User: The target is a plasmid stabilization protein from Eubacteriales.

Target sequence: MIIEYLEAALSDLDNITDYYYITFGIDSAQKIYEQIRETVSRLERFPNSGTPSKDRLLKLLGYKEIYSGRFVIVYRADEGEGKVFINHIADTQTDYPNLFK

Starting minibinder sequence: HLLTLEEEKYIKATFKAKREVKKVLISAFKKAKKEGKVSDEKSRELMKLLVELLKKEGISPEELMRIKKELKEAGSDPKELEKVIKKYKKKYDQ

Advisor: All structures and outcomes here are computed predictions, not laboratory measurements.

User: What does phenylalanine in place of Leu25 do in the binder's first helix?

Advisor: Leu25 has no steady contact with the target. The edit is expected to enhance affinity and is carried forward. The ring only grazes target Tyr21, but binder Ser43 gains a hydrogen bond to that tyrosine while binder Arg44 stops packing against it. Binder Met47 also reaches target Ile22, so the benefit may come from the neighbors settling differently.

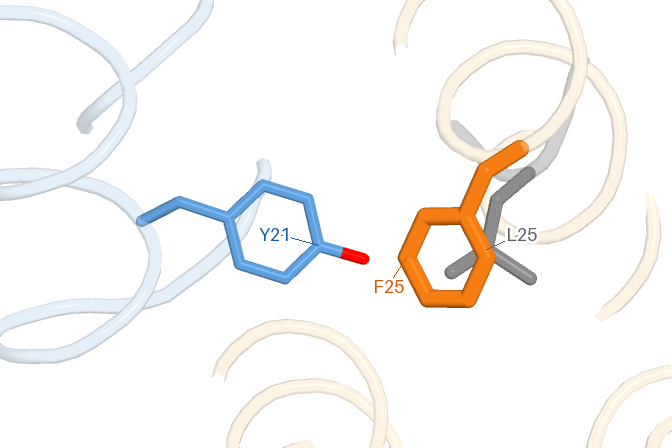
Phenylalanine (orange) in place of binder Leu25 (gray), beside target Tyr21 (blue). In every panel, a dashed line is a polar contact in that particular model; only those that persist from model to model count as bonds in the text.

User: What about glycine in place of Met47, in the second helix?

Advisor: Met47 lies against target Asp18, Tyr21 and Ile22. This variant is predicted to diminish binding sharply and has no reliable bound structure. Glycine probably leaves a cavity and may loosen the helix.

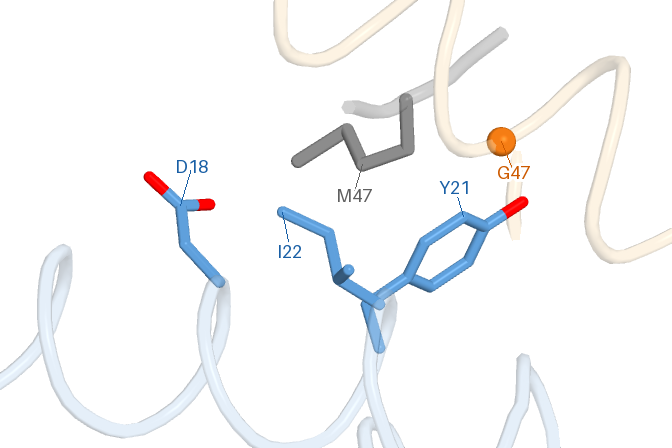
Glycine in place of Met47, with target Asp18, Tyr21 and Ile22.

User: And histidine in place of Lys22?

Advisor: This first-helix lysine forms a salt bridge with target Asp18. Histidine is expected to reduce affinity greatly. Its contacts are uncertain, but a shorter, mostly neutral side chain is unlikely to preserve that bridge.

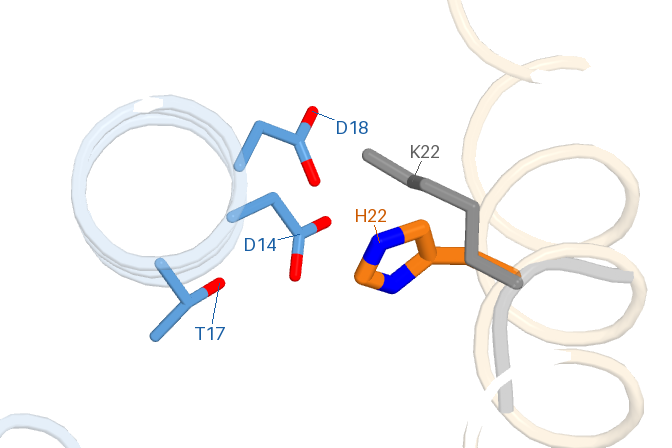
Histidine in place of Lys22, overlaid on the earlier pose, with target Asp14, Thr17 and Asp18.

User: How does leucine in place of Arg44 fare?

Advisor: From the second helix, Arg44 hydrogen-bonds to the backbone of target Ile22 and Thr23 and rests on target Gly25. The edit is expected to hurt badly. No dependable complex emerges, plausibly because leucine's side chain cannot donate hydrogen bonds.

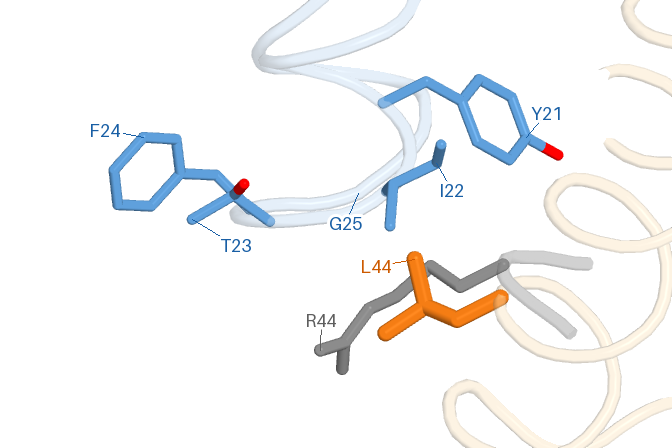
Leucine in place of Arg44, with target Tyr21 through Gly25.

User: What happens with tyrosine in place of Arg19?

Advisor: Arg19, in the first helix, makes salt bridges to target Glu7 and Asp14 and packs against target Leu10 and Asp14. Tyrosine is predicted to diminish binding severely, leaving the binder's placement unclear. That acidic patch likely needs a positive partner.

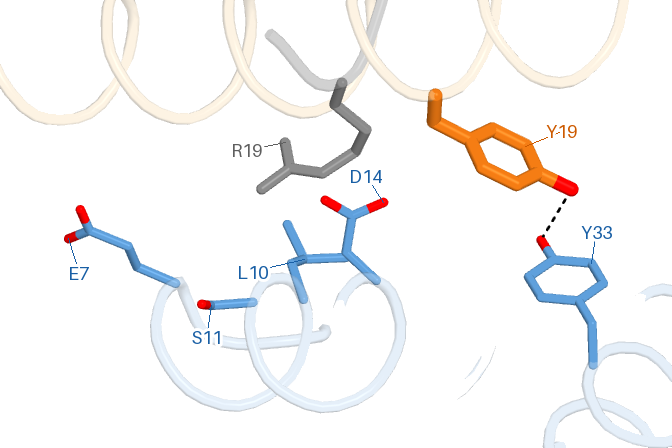
Tyrosine in place of Arg19, with target Glu7, Leu10 and Asp14.

User: And glutamate in place of Lys30?

Advisor: Farther along the first helix, Lys30 touches target Ile26 and Gln30, hydrogen-bonding to the latter. Reversing the charge is expected to reduce affinity. The bound arrangement is uncertain, though glutamate may lose that bond and repel target Asp27.

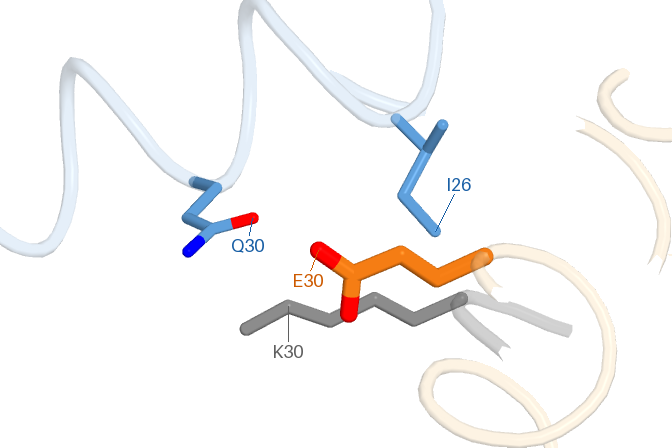
Glutamate in place of Lys30, with target Ile26 and Gln30.

User: What about phenylalanine in place of Arg44?

Advisor: Arg44 holds the backbone of target Ile22 and Thr23 and touches target Gly25. Phenylalanine is predicted to diminish binding greatly, with no trustworthy pose. As with leucine, hydrophobic bulk seems a poor substitute for arginine's hydrogen bonds.

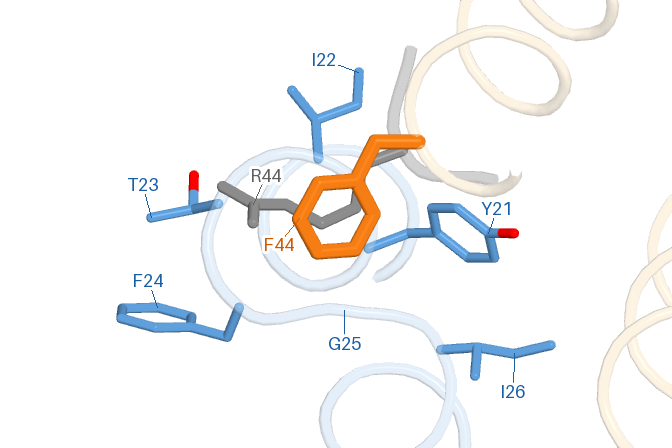
Phenylalanine in place of Arg44, with target Tyr21 through Ile26.

User: How about leucine in place of Lys33?

Advisor: Lys33, late in the first helix, forms a salt bridge with target Asp27. Leucine is predicted to boost binding and joins Phe25 in the best design so far. It rests on target Ile26, while binder Phe25 and Arg44 now pack against target Tyr21. Nonpolar contact may be worth more here than a salt bridge competing with water.

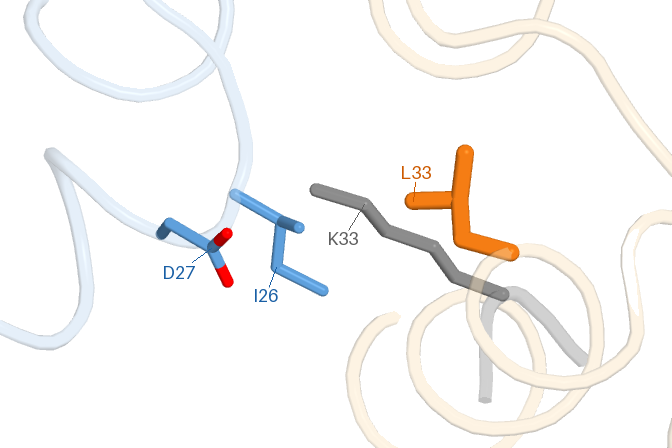
Leucine in place of Lys33, with target Ile26 and Asp27.

User: And leucine in place of Lys30?

Advisor: Lys30 lies against target Ile26 and Gln30 and hydrogen-bonds to the glutamine. This edit is expected to hurt. Leucine keeps only the Ile26 contact, which, together with the glutamate variant, suggests that lysine's bond to Gln30 matters.

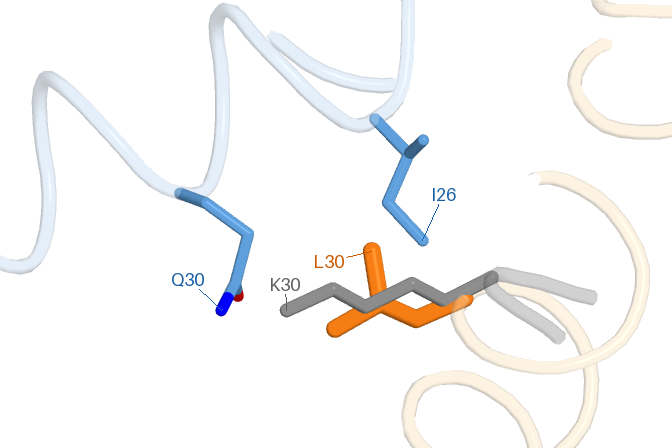
Leucine in place of Lys30, with target Ile26 and Gln30.

User: What does phenylalanine in place of Leu33 do?

Advisor: Leu33 sits against target Ile26. The swap is expected to reduce affinity. Phenylalanine merely brushes target Ile26 and Asp27, so its rigid ring probably fits less closely.

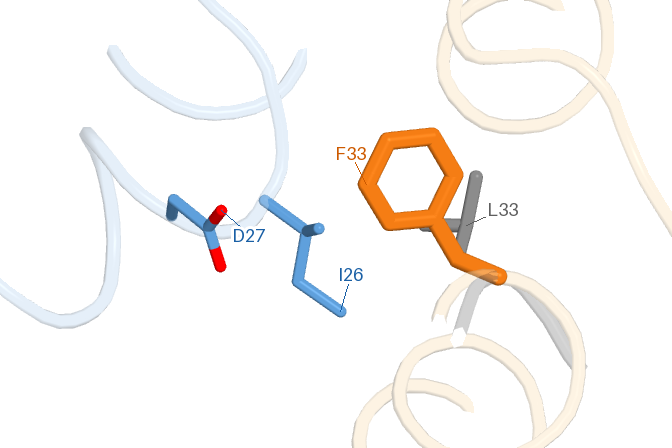
Phenylalanine in place of Leu33, with target Ile26 and Asp27.

User: What about arginine in place of Lys22?

Advisor: Lys22 pairs with target Asp18. Arginine is expected to enhance affinity, and it is kept. It packs against target Asp14 and Asp18 and forms salt bridges with them. Its broad, charged tip likely spans acids a helical turn apart better than lysine can.

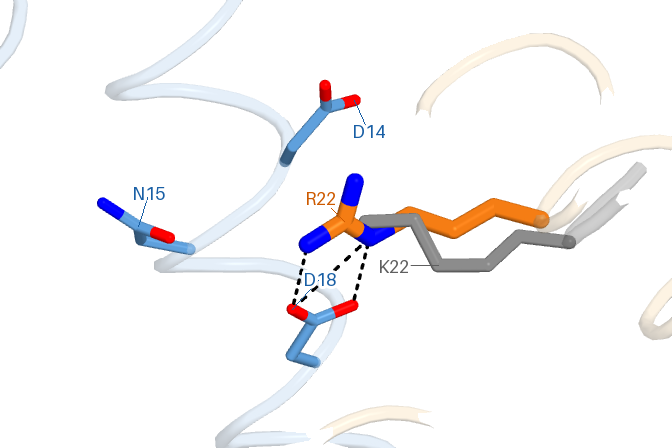
Arginine in place of Lys22, with target Asp14, Asn15 and Asp18.

User: And threonine in place of Lys12?

Advisor: Lys12, early in the first helix, only skims target Glu7. Predicted binding is essentially unchanged, so lysine stays. Threonine makes no lasting target contact, and the original one probably contributes little.

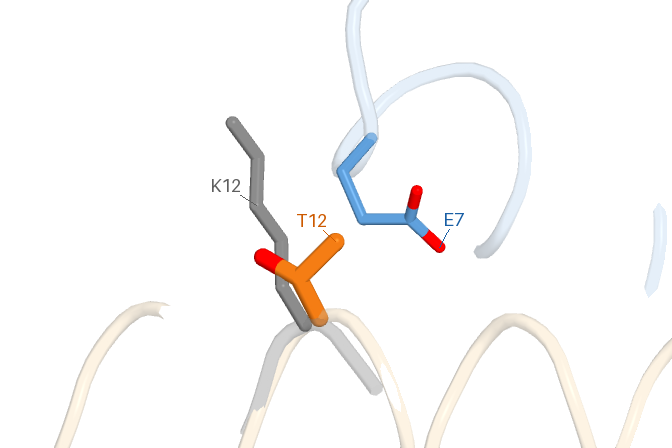
Threonine in place of Lys12, with target Glu7.

User: How does lysine in place of Val51 fare?

Advisor: Val51, in the second helix, nestles against target Asp18 and Ile22. Lysine is expected to hurt severely, and the binder cannot be placed reliably. Despite the nearby acid, this spot seems to suit a compact nonpolar group over a long charged one.

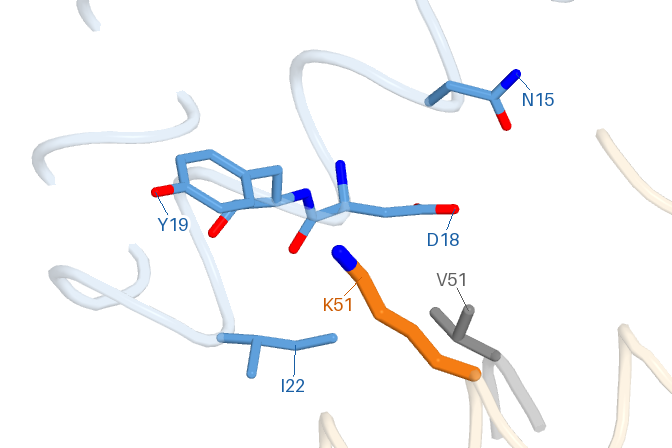
Lysine in place of Val51, overlaid on the earlier pose, with target Asn15, Asp18, Tyr19 and Ile22.

User: What happens with glycine in place of Arg22?

Advisor: Arg22 bridges target Asp14 and Asp18. Removing its side chain is predicted to diminish binding drastically. The complex is poorly defined, and as with histidine, the lost positive charge is the likely cause.

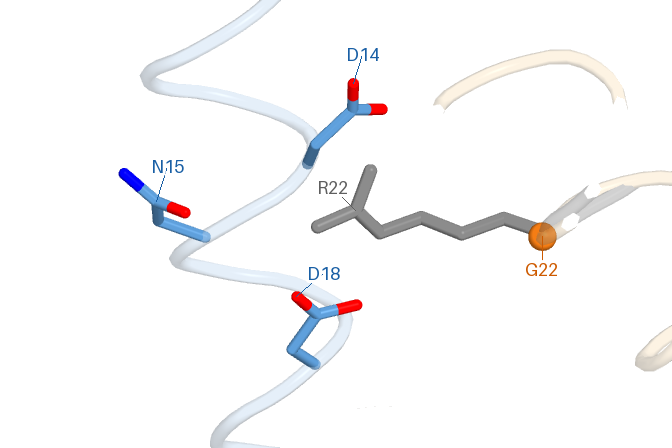
Glycine in place of Arg22, overlaid on the earlier pose, with target Asp14, Asn15 and Asp18.

User: And glycine in place of Phe15?

Advisor: Phe15, in the first helix, makes only glancing contact with target Glu7. Glycine is expected to help and becomes part of the best design so far. It too only grazes Glu7, while binder Arg22 stops packing against target Asp18 but keeps the salt bridge. These contacts do not explain the gain.

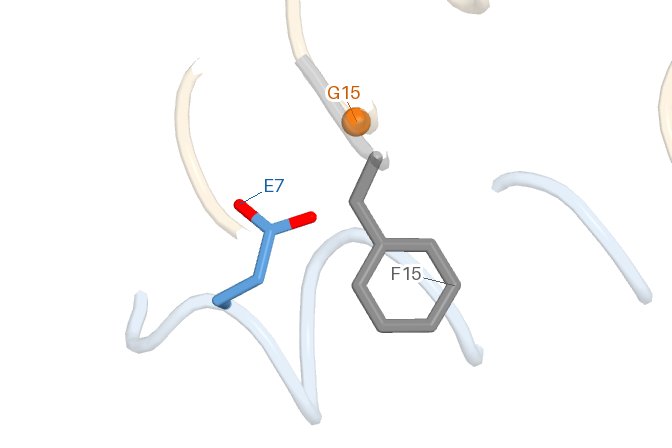
Glycine in place of Phe15, with target Glu7.

User: What about isoleucine in place of Met47?

Advisor: Met47 covers target Asp18, Tyr21 and Ile22. Isoleucine is expected to reduce affinity greatly. It retains Tyr21 and Ile22 but misses Asp18, and the tyrosine loses its packing with binder Phe25 and its hydrogen bond with binder Ser43. Taken with the glycine variant, this suggests that methionine's long, unbranched chain supports the whole cluster.

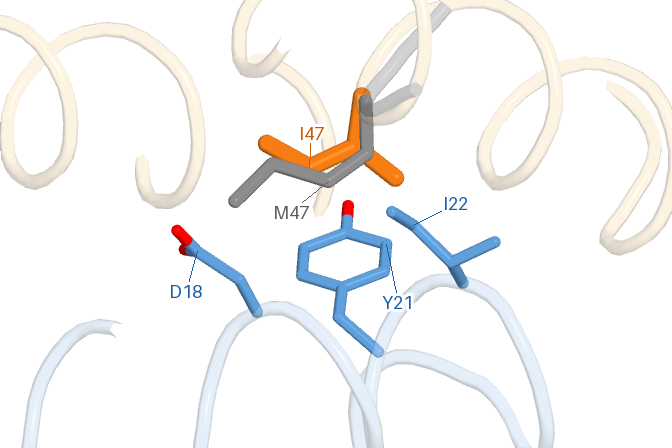
Isoleucine in place of Met47, with target Asp18, Tyr21 and Ile22.

User: With Gly15 now in the binder, what does lysine in place of Val51 do?

Advisor: Val51 still touches target Asp18 and Ile22. Here too, lysine is predicted to diminish binding sharply, with no credible bound structure. Crowding or partial burial of its charge may be responsible.

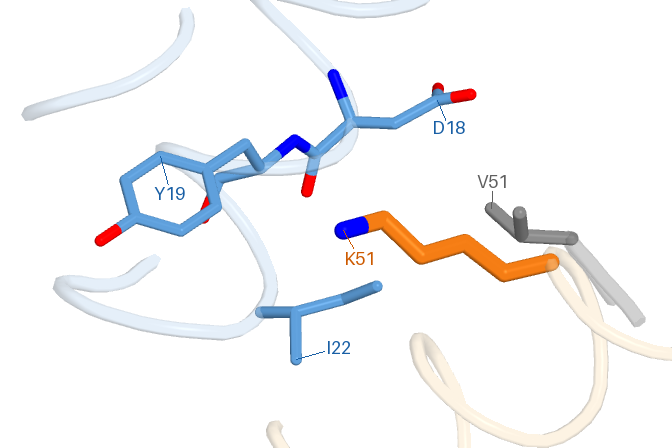
Lysine in place of Val51, overlaid on the earlier pose, with target Asp18, Tyr19 and Ile22.

User: And isoleucine in place of Leu33?

Advisor: Leu33 leans on target Ile26. Expected affinity stays about the same, and leucine is retained. Isoleucine touches that residue more lightly, but its similar size and nonpolar character apparently suffice.

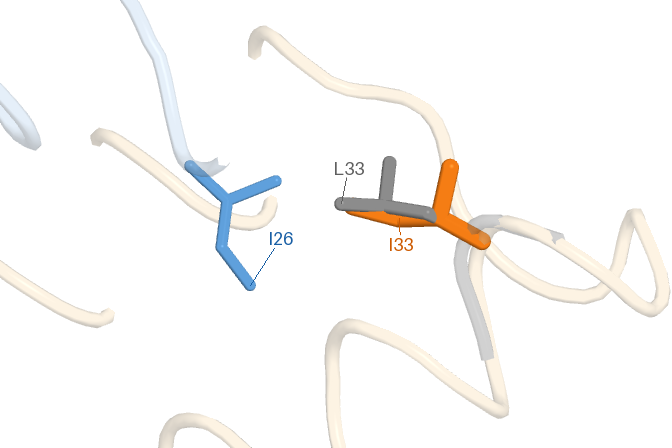
Isoleucine in place of Leu33, with target Ile26.

User: How about isoleucine in place of Leu54?

Advisor: Leu54, in the second helix, has no consistent target contact. The edit is predicted to make little difference to binding and is not kept. Isoleucine also stays off the target. Binder Lys55 gains a hydrogen bond to target Asn15 while binder Val51 loses its packing against target Ile22, changes that may offset each other.

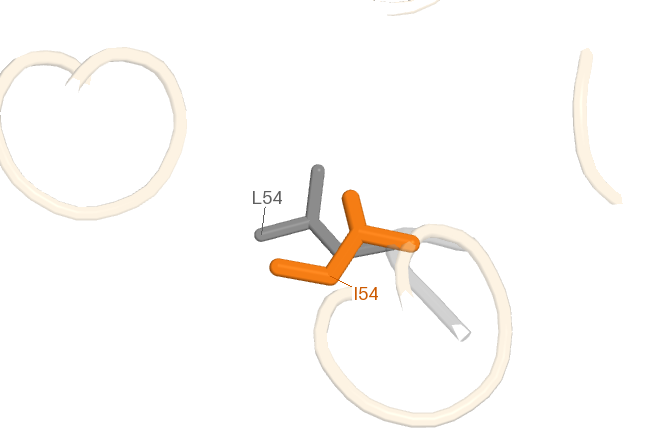
Isoleucine in place of Leu54, with no target residue near enough to show.

User: Which design is best overall?

Advisor: The one carrying Gly15, Arg22, Phe25 and Leu33. Together these edits are expected to enhance affinity greatly over the start, and the interface is predicted with confidence.

Its sequence: HLLTLEEEKYIKATGKAKREVRKVFISAFKKALKEGKVSDEKSRELMKLLVELLKKEGISPEELMRIKKELKEAGSDPKELEKVIKKYKKKYDQ

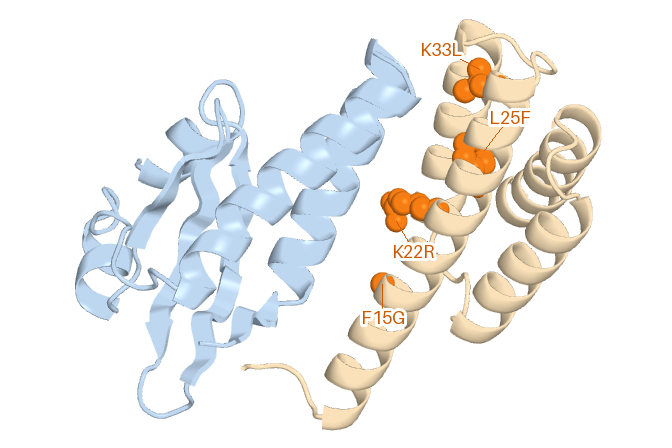
The final complex, with the target pale blue, the binder pale orange and side chains that differ from the start as orange spheres.

User: What does this target want from a binder?

Advisor: The predictions favor long, positive side chains facing the target's acidic Glu7, Asp14 and Asp18, with arginine the best option tried at binder positions 19 and 22.

Around target Tyr21 and Ile22, they favor closely fitted nonpolar groups on the binder: aromatic Phe25, flexible Met47 and compact Val51. Binder Ile26 and Lys48 also pack there, and Ser43 adds a hydrogen bond, though no variant tests those positions. Against target Ile26, leucine or isoleucine suits binder position 33. Hydrogen-bond donors are favored at binder Arg44, facing the target's backbone, and Lys30, facing its Gln30.

In the binder, the predictions argue against removing the charge at 19 or 22, putting hydrophobic residues at 30 or 44, or making 30 acidic. They also disfavor a shorter or branched side chain at 47, lysine at 51 and phenylalanine at 15 or 33.